# Changes to a minibinder against a DUF4937 domain-containing protein

The target was a DUF4937 domain-containing protein from Brevibacillus.

Target sequence: MLIKWIACQVREGQKQSFSRGQEQWRAVREVDGFLGQAGGWNVSDPAEAVILAFWRDEAAYRAFMANHHDPIFAKTRQQQTYERIRVELYERVRDMPGTMENVLDALAVGKWLRLERRPVLPEADSLAGWTGAAAGVAGKAVKDGGRFLVATVWDAAQPDQEGTSGAIIAALEDAWLVLP

Starting minibinder: GKEEELERLIRKYKEQFDEAEEGEEERQVLFVISEEVAKLYGFNLENPEDKLRVIRILAPVFPEIAKM

Co-folded model of the target and the binder:
Amino acid sequence: MLIKWIACQVREGQKQSFSRGQEQWRAVREVDGFLGQAGGWNVSDPAEAVILAFWRDEAAYRAFMANHHDPIFAKTRQQQTYERIRVELYERVRDMPGTMENVLDALAVGKWLRLERRPVLPEADSLAGWTGAAAGVAGKAVKDGGRFLVATVWDAAQPDQEGTSGAIIAALEDAWLVLP
Amino acid sequence: GKEEELERLIRKYKEQFDEAEEGEEERQVLFVISEEVAKLYGFNLENPEDKLRVIRILAPVFPEIAKM
């Protein structure tokens, strides 16, 4: 499973336009190998949009980028709404079950997304210190072998930001949810 | 002058481009430097001739811009 983390710094006064553009990504639902997408606003930086997308594998993702991405992106008109974008790619190395079996099932009920970069993969299979998460996933960076992502989805109380490098917490937007 | 400011812009955005993920991130870097160069020289990117001038200025450092 390929995990795509997108962060956009949205221009002042452009959040509504960005959000309307993000809703048009529902078109990705029918693309081969698409597994799910969720996103929302960073609670600590209200101008930052955070999106997490899941693909079956890198081959399916690269085919999407080659064949489907640009026509959809053009229709969103999102490029003019943000001043900066960061894209990080991770390959799943561990499922982290919580009250639900996997992170994809959790997307349907998620209210919060917690993202943390780590230099070392967590030792435990559990979400110890993340009590209340619906589910999570850990990934290894595609470009950087010394970096890992821990992503957890939360369906009730807002998670805390406790962590060495600081966590990013997004308040998920229902209208940005895309499920196959 | 404008040449010194152009050199500063190119250094700044070349660093960002080299760190960028292929696809959306690289495309955005090229878009932003194109707007900055257009602003510096008083060009309008909606005008095809002005867009071509910006491409000619930037293509020696960013050959990918010719495909935008």
């Amino acid at each position: 499973m390929l995990i795509k983390w997108i962060a956009c710094q949205v221009r002042e006064g452009q959040k509504q336009s960005f959000s309307r553009g993000q809703e048009q990504w529902r078109a990705v639902r029918e693309v081969d190998g698409f597994l799910g997408q969720a996103g929302g606003w960073n609670v600590s930086d209200p101008a930052e949009a955070v999106i997490l997308a899941f693909w079956r594998d890198e081959a399916a993702y690269r085919a999407f980028m080659a064949n489907h991405h640009d026509p959809i992106f053009a229709k969103t008109r999102q490029q003019q709404t943000y001043e900066r974008i960061r894209v990080e790619l991770y390959e799943r190395v561990r499922d982290m079950p919580g009250t639900m079996e996997n992170v994809l099932d959790a997307l349907a009920v998620g209210k919060w997304l917690r993202l943390e970069r780590r230099p070392v993969l967590p030792e435990a299979d559990s979400l110890a210190g993340w009590t209340g998460a619906a589910a999570g996933v850990a990934g290894k960076a595609v470009k950087d072998g010394g970096r890992f992502l821990v992503a957890t989805v939360w369906d009730a109380a807002q998670p805390d930001q406790e962590g060495t490098s600081g966590a990013i917490i997004a308040a998920l937007e229902d209208a940005w949810l895309v499920l196959p | 002058g404008k040449e010194e400011e152009l050199e500063r812009l190119i250094r700044k955005y070349k660093e960002q481009f080299d760190e960028a993920e292929e696809g959306e991130e690289e495309r955005q870097v090229l878009f932003v430097i194109s707007e900055e160069v257009a602003k510096l020289y008083g060009f309008n990117l909606e005008n095809p001739e002005d867009k071509l001038r910006v491409i000619r200025i930037l293509a020696p450092v960013f050959p990918e811009i010719a495909k935008m």

All structures and binding outcomes described here were computed predictions, not measurements.

## I55L and E64K

The I55L/E64K mutant was a poorer predicted binder than the starting design, which remained the running best. Neither Ile55 in the binder's helix 3 nor Glu64 in helix 4 had touched the target consistently. The mutant could not be placed reliably, a result the contacts did not explain.

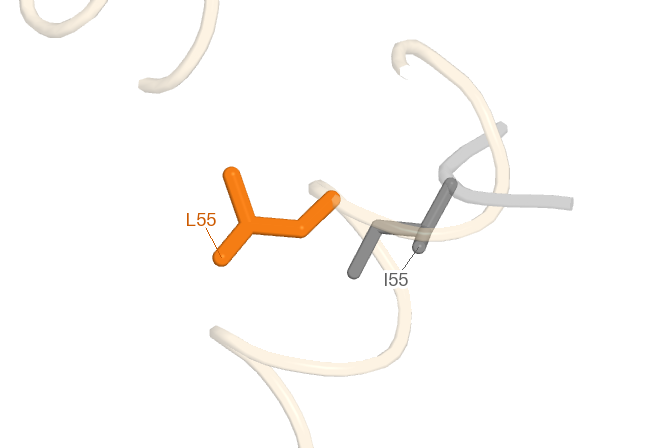
I55L, with no target residue near enough to draw; close-ups show old side chains in gray, new ones in orange and target residues in blue. In every panel, a dashed line is a polar contact in that particular model; the text follows the consensus of the predictions, so the two can differ.

## E24Y and E25F

Introducing E24Y and E25F into helix 2 gave a poorer predicted binder. Glu24 had formed a salt bridge with target Lys4 and a hydrogen bond with His69, while Glu25 had lain against target Arg86 and hydrogen-bonded to the Val87 backbone. No dependable pose emerged, perhaps because two bulky, uncharged rings suited this polar patch badly.

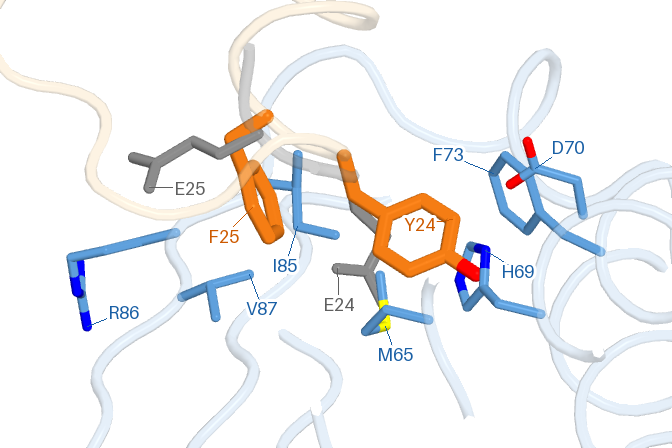
E24Y and E25F overlaid on the earlier pose, near target His69, Arg86 and Val87.

## E21Y and Q28L

With E21Y and Q28L, the design was a poorer predicted binder. Glu21, in the loop before helix 2, had paired with target Arg62 and Lys143, and Gln28 in helix 2 had hydrogen-bonded to target Gln79. Tyrosine lacks the charge for the first role and leucine the polar group for the second. Either loss may have left the pose uncertain.

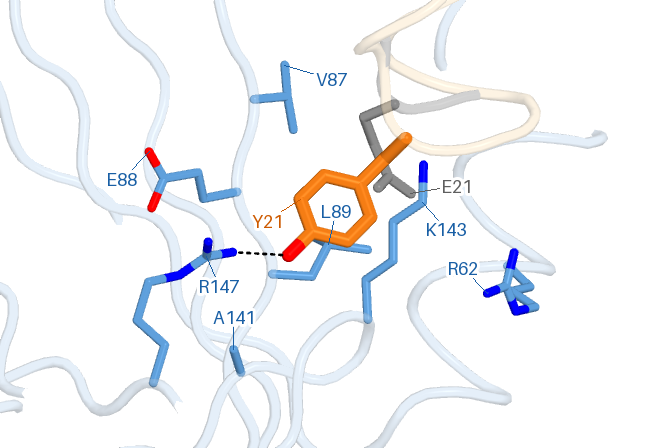
E21Y among target residues including Arg62, Leu89 and Lys143.

## E19D, E21D and E22K

The E19D/E21D/E22K mutant was a poorer predicted binder and was discarded. At the end of helix 1, Glu19 had only grazed target Lys143, and Glu22 in the following loop had no regular partner. The model found no clear placement. Aspartate at position 21 may have fallen short of target Arg62 and Lys143, or the new lysine may have been repelled by them.

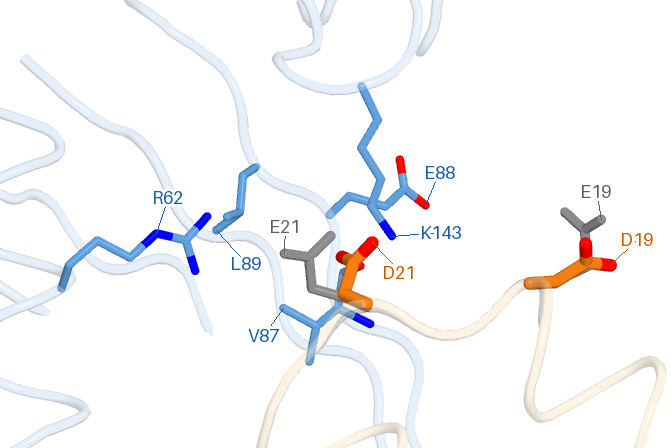
E21D and E19D overlaid on the earlier pose, near target Arg62, Val87 and Lys143.

## R27Y and P48E

R27Y with P48E produced a far better predicted binder, which became the running best. In helix 2, Arg27 had formed a salt bridge with target Asp70. Tyr27 instead hydrogen-bonded to Asp70, packed against it and Phe73, and made a backbone hydrogen bond to Gln79. Binder Gln28 gained a bond to the backbone of target Glu83. Position 48 in helix 3 made no steady contact before or after, and the two contributions could not be separated.

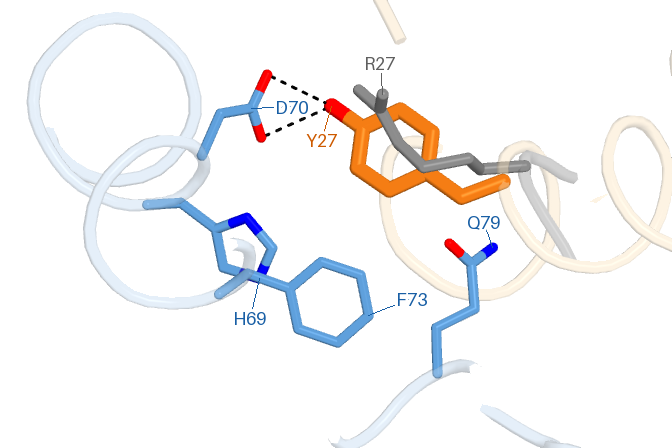
R27Y beside target His69, Asp70, Phe73 and Gln79.

## Y27R and A66E

Combining Y27R with A66E made a far poorer predicted binder than the running best. The reversion removed the ring that had rested on target Asp70 and Phe73, while Ala66 in helix 4 had no stable target contact. The mutant had no trustworthy pose. Since the starting design had accommodated Arg27, the helix 4 change was also suspect.

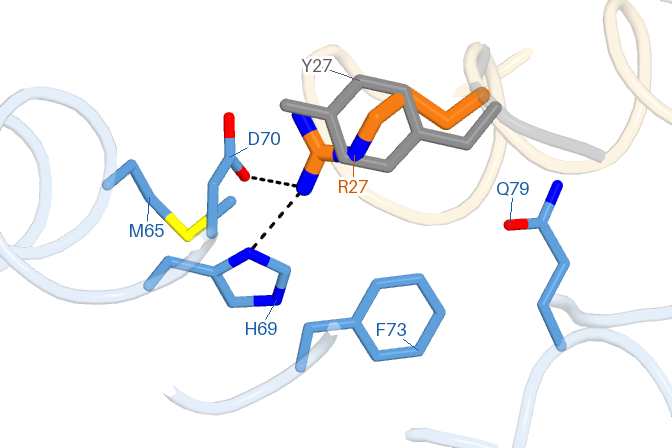
Y27R beside target residues including Asp70, Phe73 and Gln79.

## E24D and Y27L

The mutant carrying E24D and Y27L was a poorer predicted binder. Asp24 kept the bonds to target Lys4 and His69 but packed on Val87 instead of His69 and Ile85. Leu27 retained contact with target Phe73 and the backbone bond to Gln79, but had no hydroxyl to offer Asp70. Binder Gln28 also lost its bond to target Glu83. These lost polar contacts may have contributed, and Glu24 and Tyr27 were retained.

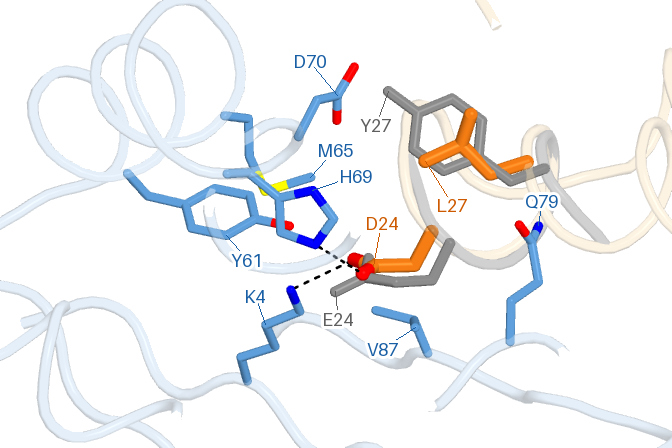
E24D and Y27L near target Lys4, His69, Asp70 and Val87.

## E25K, Q28R and E35W

Three changes in helix 2, E25K, Q28R and E35W, yielded a far poorer predicted binder. Glu25 and Gln28 had lain along target Tyr82 to Val87, each hydrogen-bonding to the backbone, while Glu35 had brushed target Arg11. The complex could not be modelled with confidence. Adding positive charge near target Arg84 and Arg86 plausibly caused repulsion.

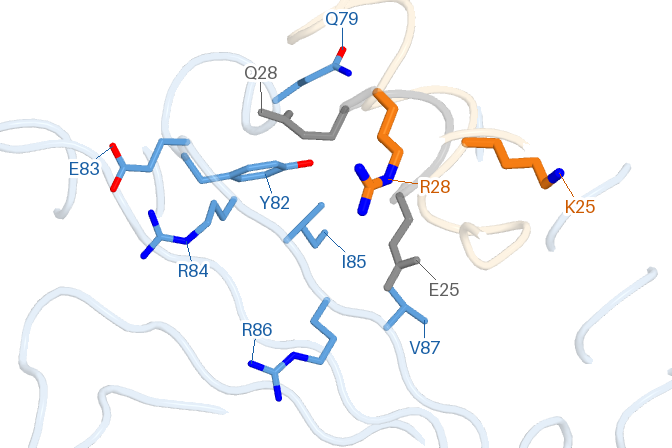
Q28R and E25K overlaid on the earlier pose, along target Gln79 and Tyr82 to Val87.

## E21H and E24K

A far poorer predicted binder resulted from E21H and E24K. The loop residue Glu21 had paired with target Arg62 and Lys143, and Glu24 in helix 2 with target Lys4. A mostly neutral histidine and a positive lysine could not reproduce those salt bridges, which may explain why no convincing pose was found.

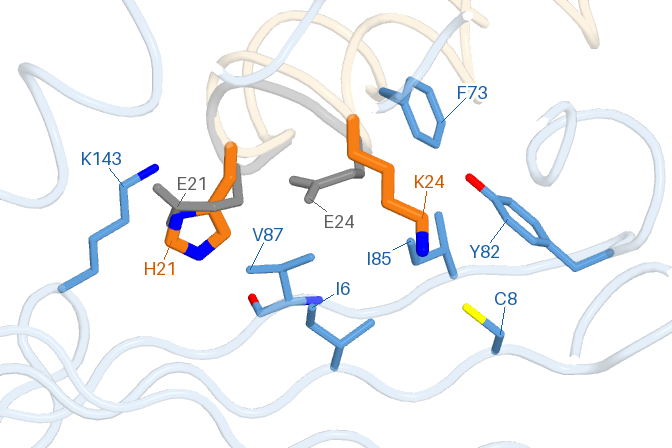
E21H and E24K overlaid on the earlier pose, near target Ile85, Val87 and Lys143.

## E24Y and Q28M

The E24Y/Q28M mutant was a far poorer predicted binder, and the running best stood. Glu24 had bonded to target Lys4 and His69, and Gln28 had packed on target Tyr82 and Ile85 while bonding to the Glu83 backbone. The mutant's placement was unresolved. Tyrosine may have crowded the site, and methionine could not substitute for the hydrogen-bonding amide.

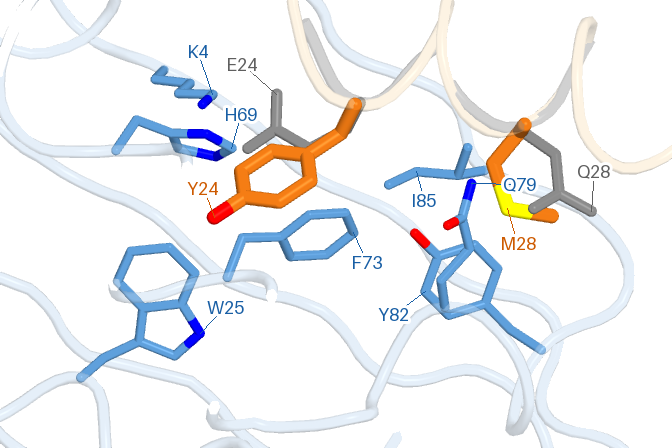
E24Y and Q28M overlaid on the earlier pose, near target Lys4, His69, Tyr82 and Ile85.

## Y27R and E46D

Y27R together with E46D gave a far better predicted binder, and both changes were carried forward. Arg27 restored the salt bridge to target Asp70 in place of the tyrosine's contacts, while loop position 46 remained without a steady partner. Binder Glu24 gained packing on target Met65 and Val87, and binder Gln28 bonded to the backbone of target Gln79. Binder Glu21 lost target Arg62, Val87 and Leu89.

This mutant differed from the start only by P48E and E46D. Tyr27 was therefore unnecessary for improvement, and that distant pair presumably acted indirectly.

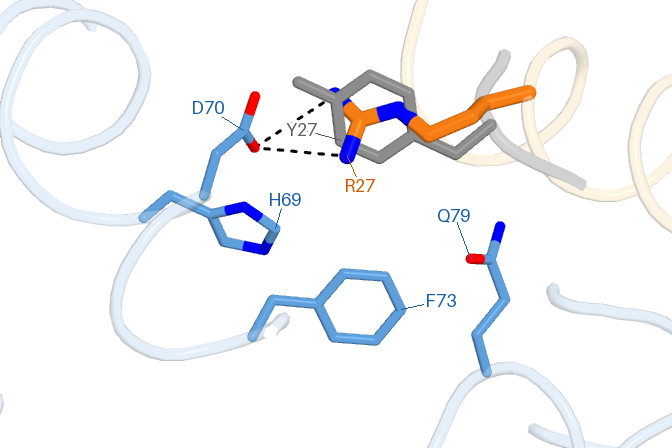
Y27R next to target His69, Asp70, Phe73 and Gln79.

## N44D and A66E

Adding N44D and A66E left a far poorer predicted binder. Neither loop position 44 nor position 66 in helix 4 engaged the target steadily in either form, yet the interface shifted. Binder Ala20 bonded to target Lys143, and binder Glu21 regained target Arg62 and Val87. Binder Glu24 lost its packing on target Met65 and Val87, as did Glu25 on target Arg86. Both A66E mutants fared badly, suggesting an indirect penalty, although that change was never tested alone.

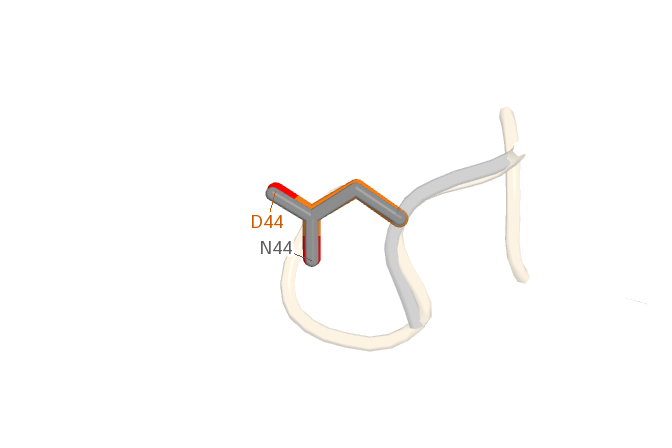
N44D with the old binder overlaid on the new pose and no target residue near enough to draw.

## F17Y, G23P and F43Y

The F17Y/G23P/F43Y mutant was a better predicted binder and took over as the running best. None of these positions, in helix 1, helix 2 and a loop respectively, had a persistent target contact before or after. However, binder Glu19 gained a salt bridge to target Arg84. Binder Glu21 traded its salt bridge with target Lys143 for one with Arg147 and a backbone hydrogen bond to Lys143. Proline may have stiffened the start of helix 2 and repositioned the adjoining acidic loop, but its effect was not isolated.

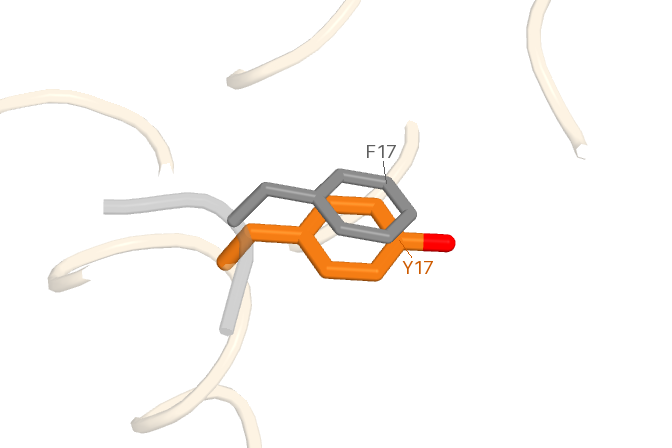
F17Y, with no target residue close enough to be shown.

## R27F and F31W

With R27F and F31W in helix 2, the mutant was a poorer predicted binder. Phe27 packed on target Phe73 and Gln79 but gave up the Asp70 salt bridge. Trp31 touched target Gln79, whereas Phe31 had also reached Gln80. Binder Glu25 and Gln28 gained some packing, but Glu24 lost its hydrogen bonds to target Tyr61 and His69. The added nonpolar contact apparently did not offset the losses.

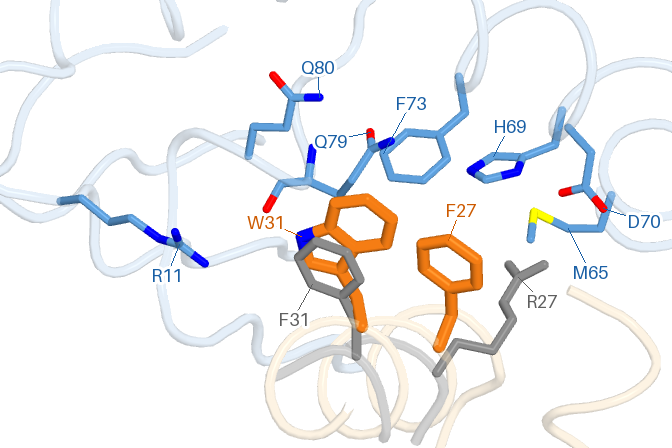
F31W and R27F near target Asp70, Phe73, Gln79 and Gln80.

## E19D, E25S and F31N

E19D, E25S and F31N together made a poorer predicted binder. Asp19 paired with target Arg86 instead of Arg84. Ser25 hydrogen-bonded to the backbone of target Ile85 and Val87, but lacked the glutamate's packing and its salt bridge to Arg86. Asn31 only skimmed target Gln79, and binder Glu24 lost its bonds to target Tyr61 and His69. The shorter side chains probably filled the interface less well.

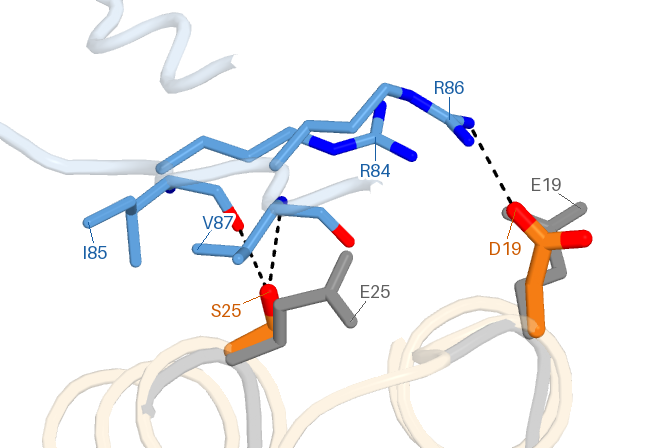
E25S and E19D along target Arg84, Ile85, Arg86 and Val87.

## E24T and R27K

The E24T/R27K mutant was a comparable predicted binder and did not replace the running best. Glu24 had bonded to target Lys4, Tyr61 and His69 and packed on Met65 and Val87, whereas Thr24 merely packed on Ile85. Lys27 made marginal contact with target Asp70, where arginine had formed a salt bridge. The contacts did not explain this tolerance, which suggested that neither original side chain was indispensable.

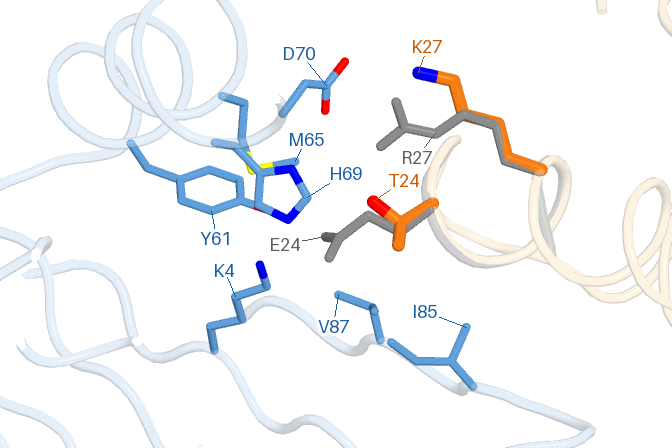
E24T and R27K near target Lys4, His69, Asp70 and Ile85.

## E21R, E22Y and E24L

The combination of E21R, E22Y and E24L was a far poorer predicted binder and was not kept. In the running best, Glu21 paired with target Arg147, Glu22 with Arg62 and Lys143, and Glu24 with Lys4. Glu22 also packed on target Val87 and Leu89. No credible pose was obtained, probably because the changes stripped negative charge from a segment facing basic residues and added an arginine there.

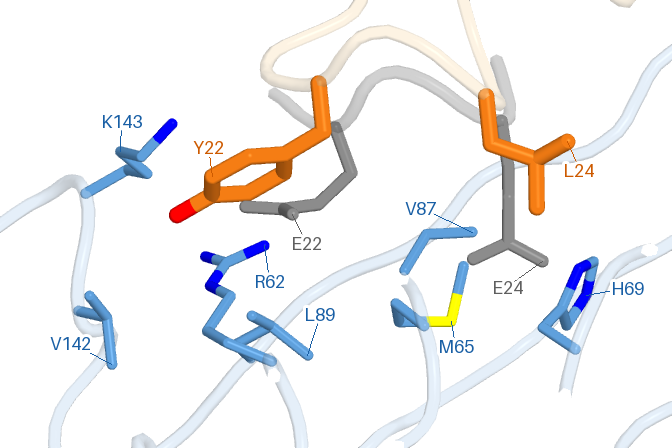
E24L and E22Y overlaid on the earlier pose, near target Arg62, His69, Leu89 and Lys143.

## The final design and the target's preferences

The best design overall carried F17Y, G23P, F43Y, E46D and P48E. It was a far better predicted binder than the start, with a confidently modelled interface, although none of the changed residues contacted the target steadily.

Final sequence: GKEEELERLIRKYKEQYDEAEEPEEERQVLFVISEEVAKLYGYNLDNEEDKLRVIRILAPVFPEIAKM

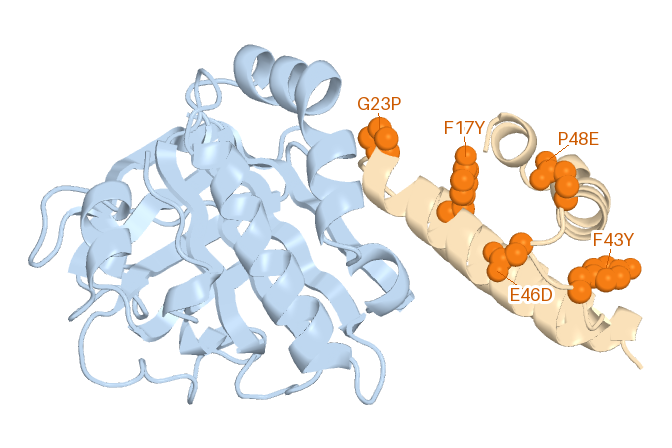
The final complex, with the target in pale blue, the binder in pale orange and side chains differing from the start as orange spheres.

The predictions favored an acidic binder surface running from the end of helix 1 into helix 2. Binder Glu19 met target Arg84, Glu21 met Arg147, Glu22 met Arg62 and Lys143, Glu25 met Arg86, and Glu35 met Arg11. Binder Glu24 linked target Lys4, Tyr61 and His69, although a small threonine was tolerated there alongside R27K.

Along helix 2, the predictions favored glutamine at position 28, packing on target Tyr82 and Ile85 while hydrogen-bonding to the backbone, and phenylalanine at 31, against target Gln79 and Gln80. Binder Val32 and Gln16 added packing on target Glu83 and Arg84, respectively. At position 27, the improved designs offered target Asp70 a hydrogen-bond donor, either arginine or tyrosine.

The predictions disfavored mutants that put positive or bulky uncharged residues at positions 21, 22, 24 or 25, replaced Gln28 or Phe31, made position 27 purely nonpolar, or carried A66E. Because every mutant combined several changes, these preferences were inferences rather than isolated effects.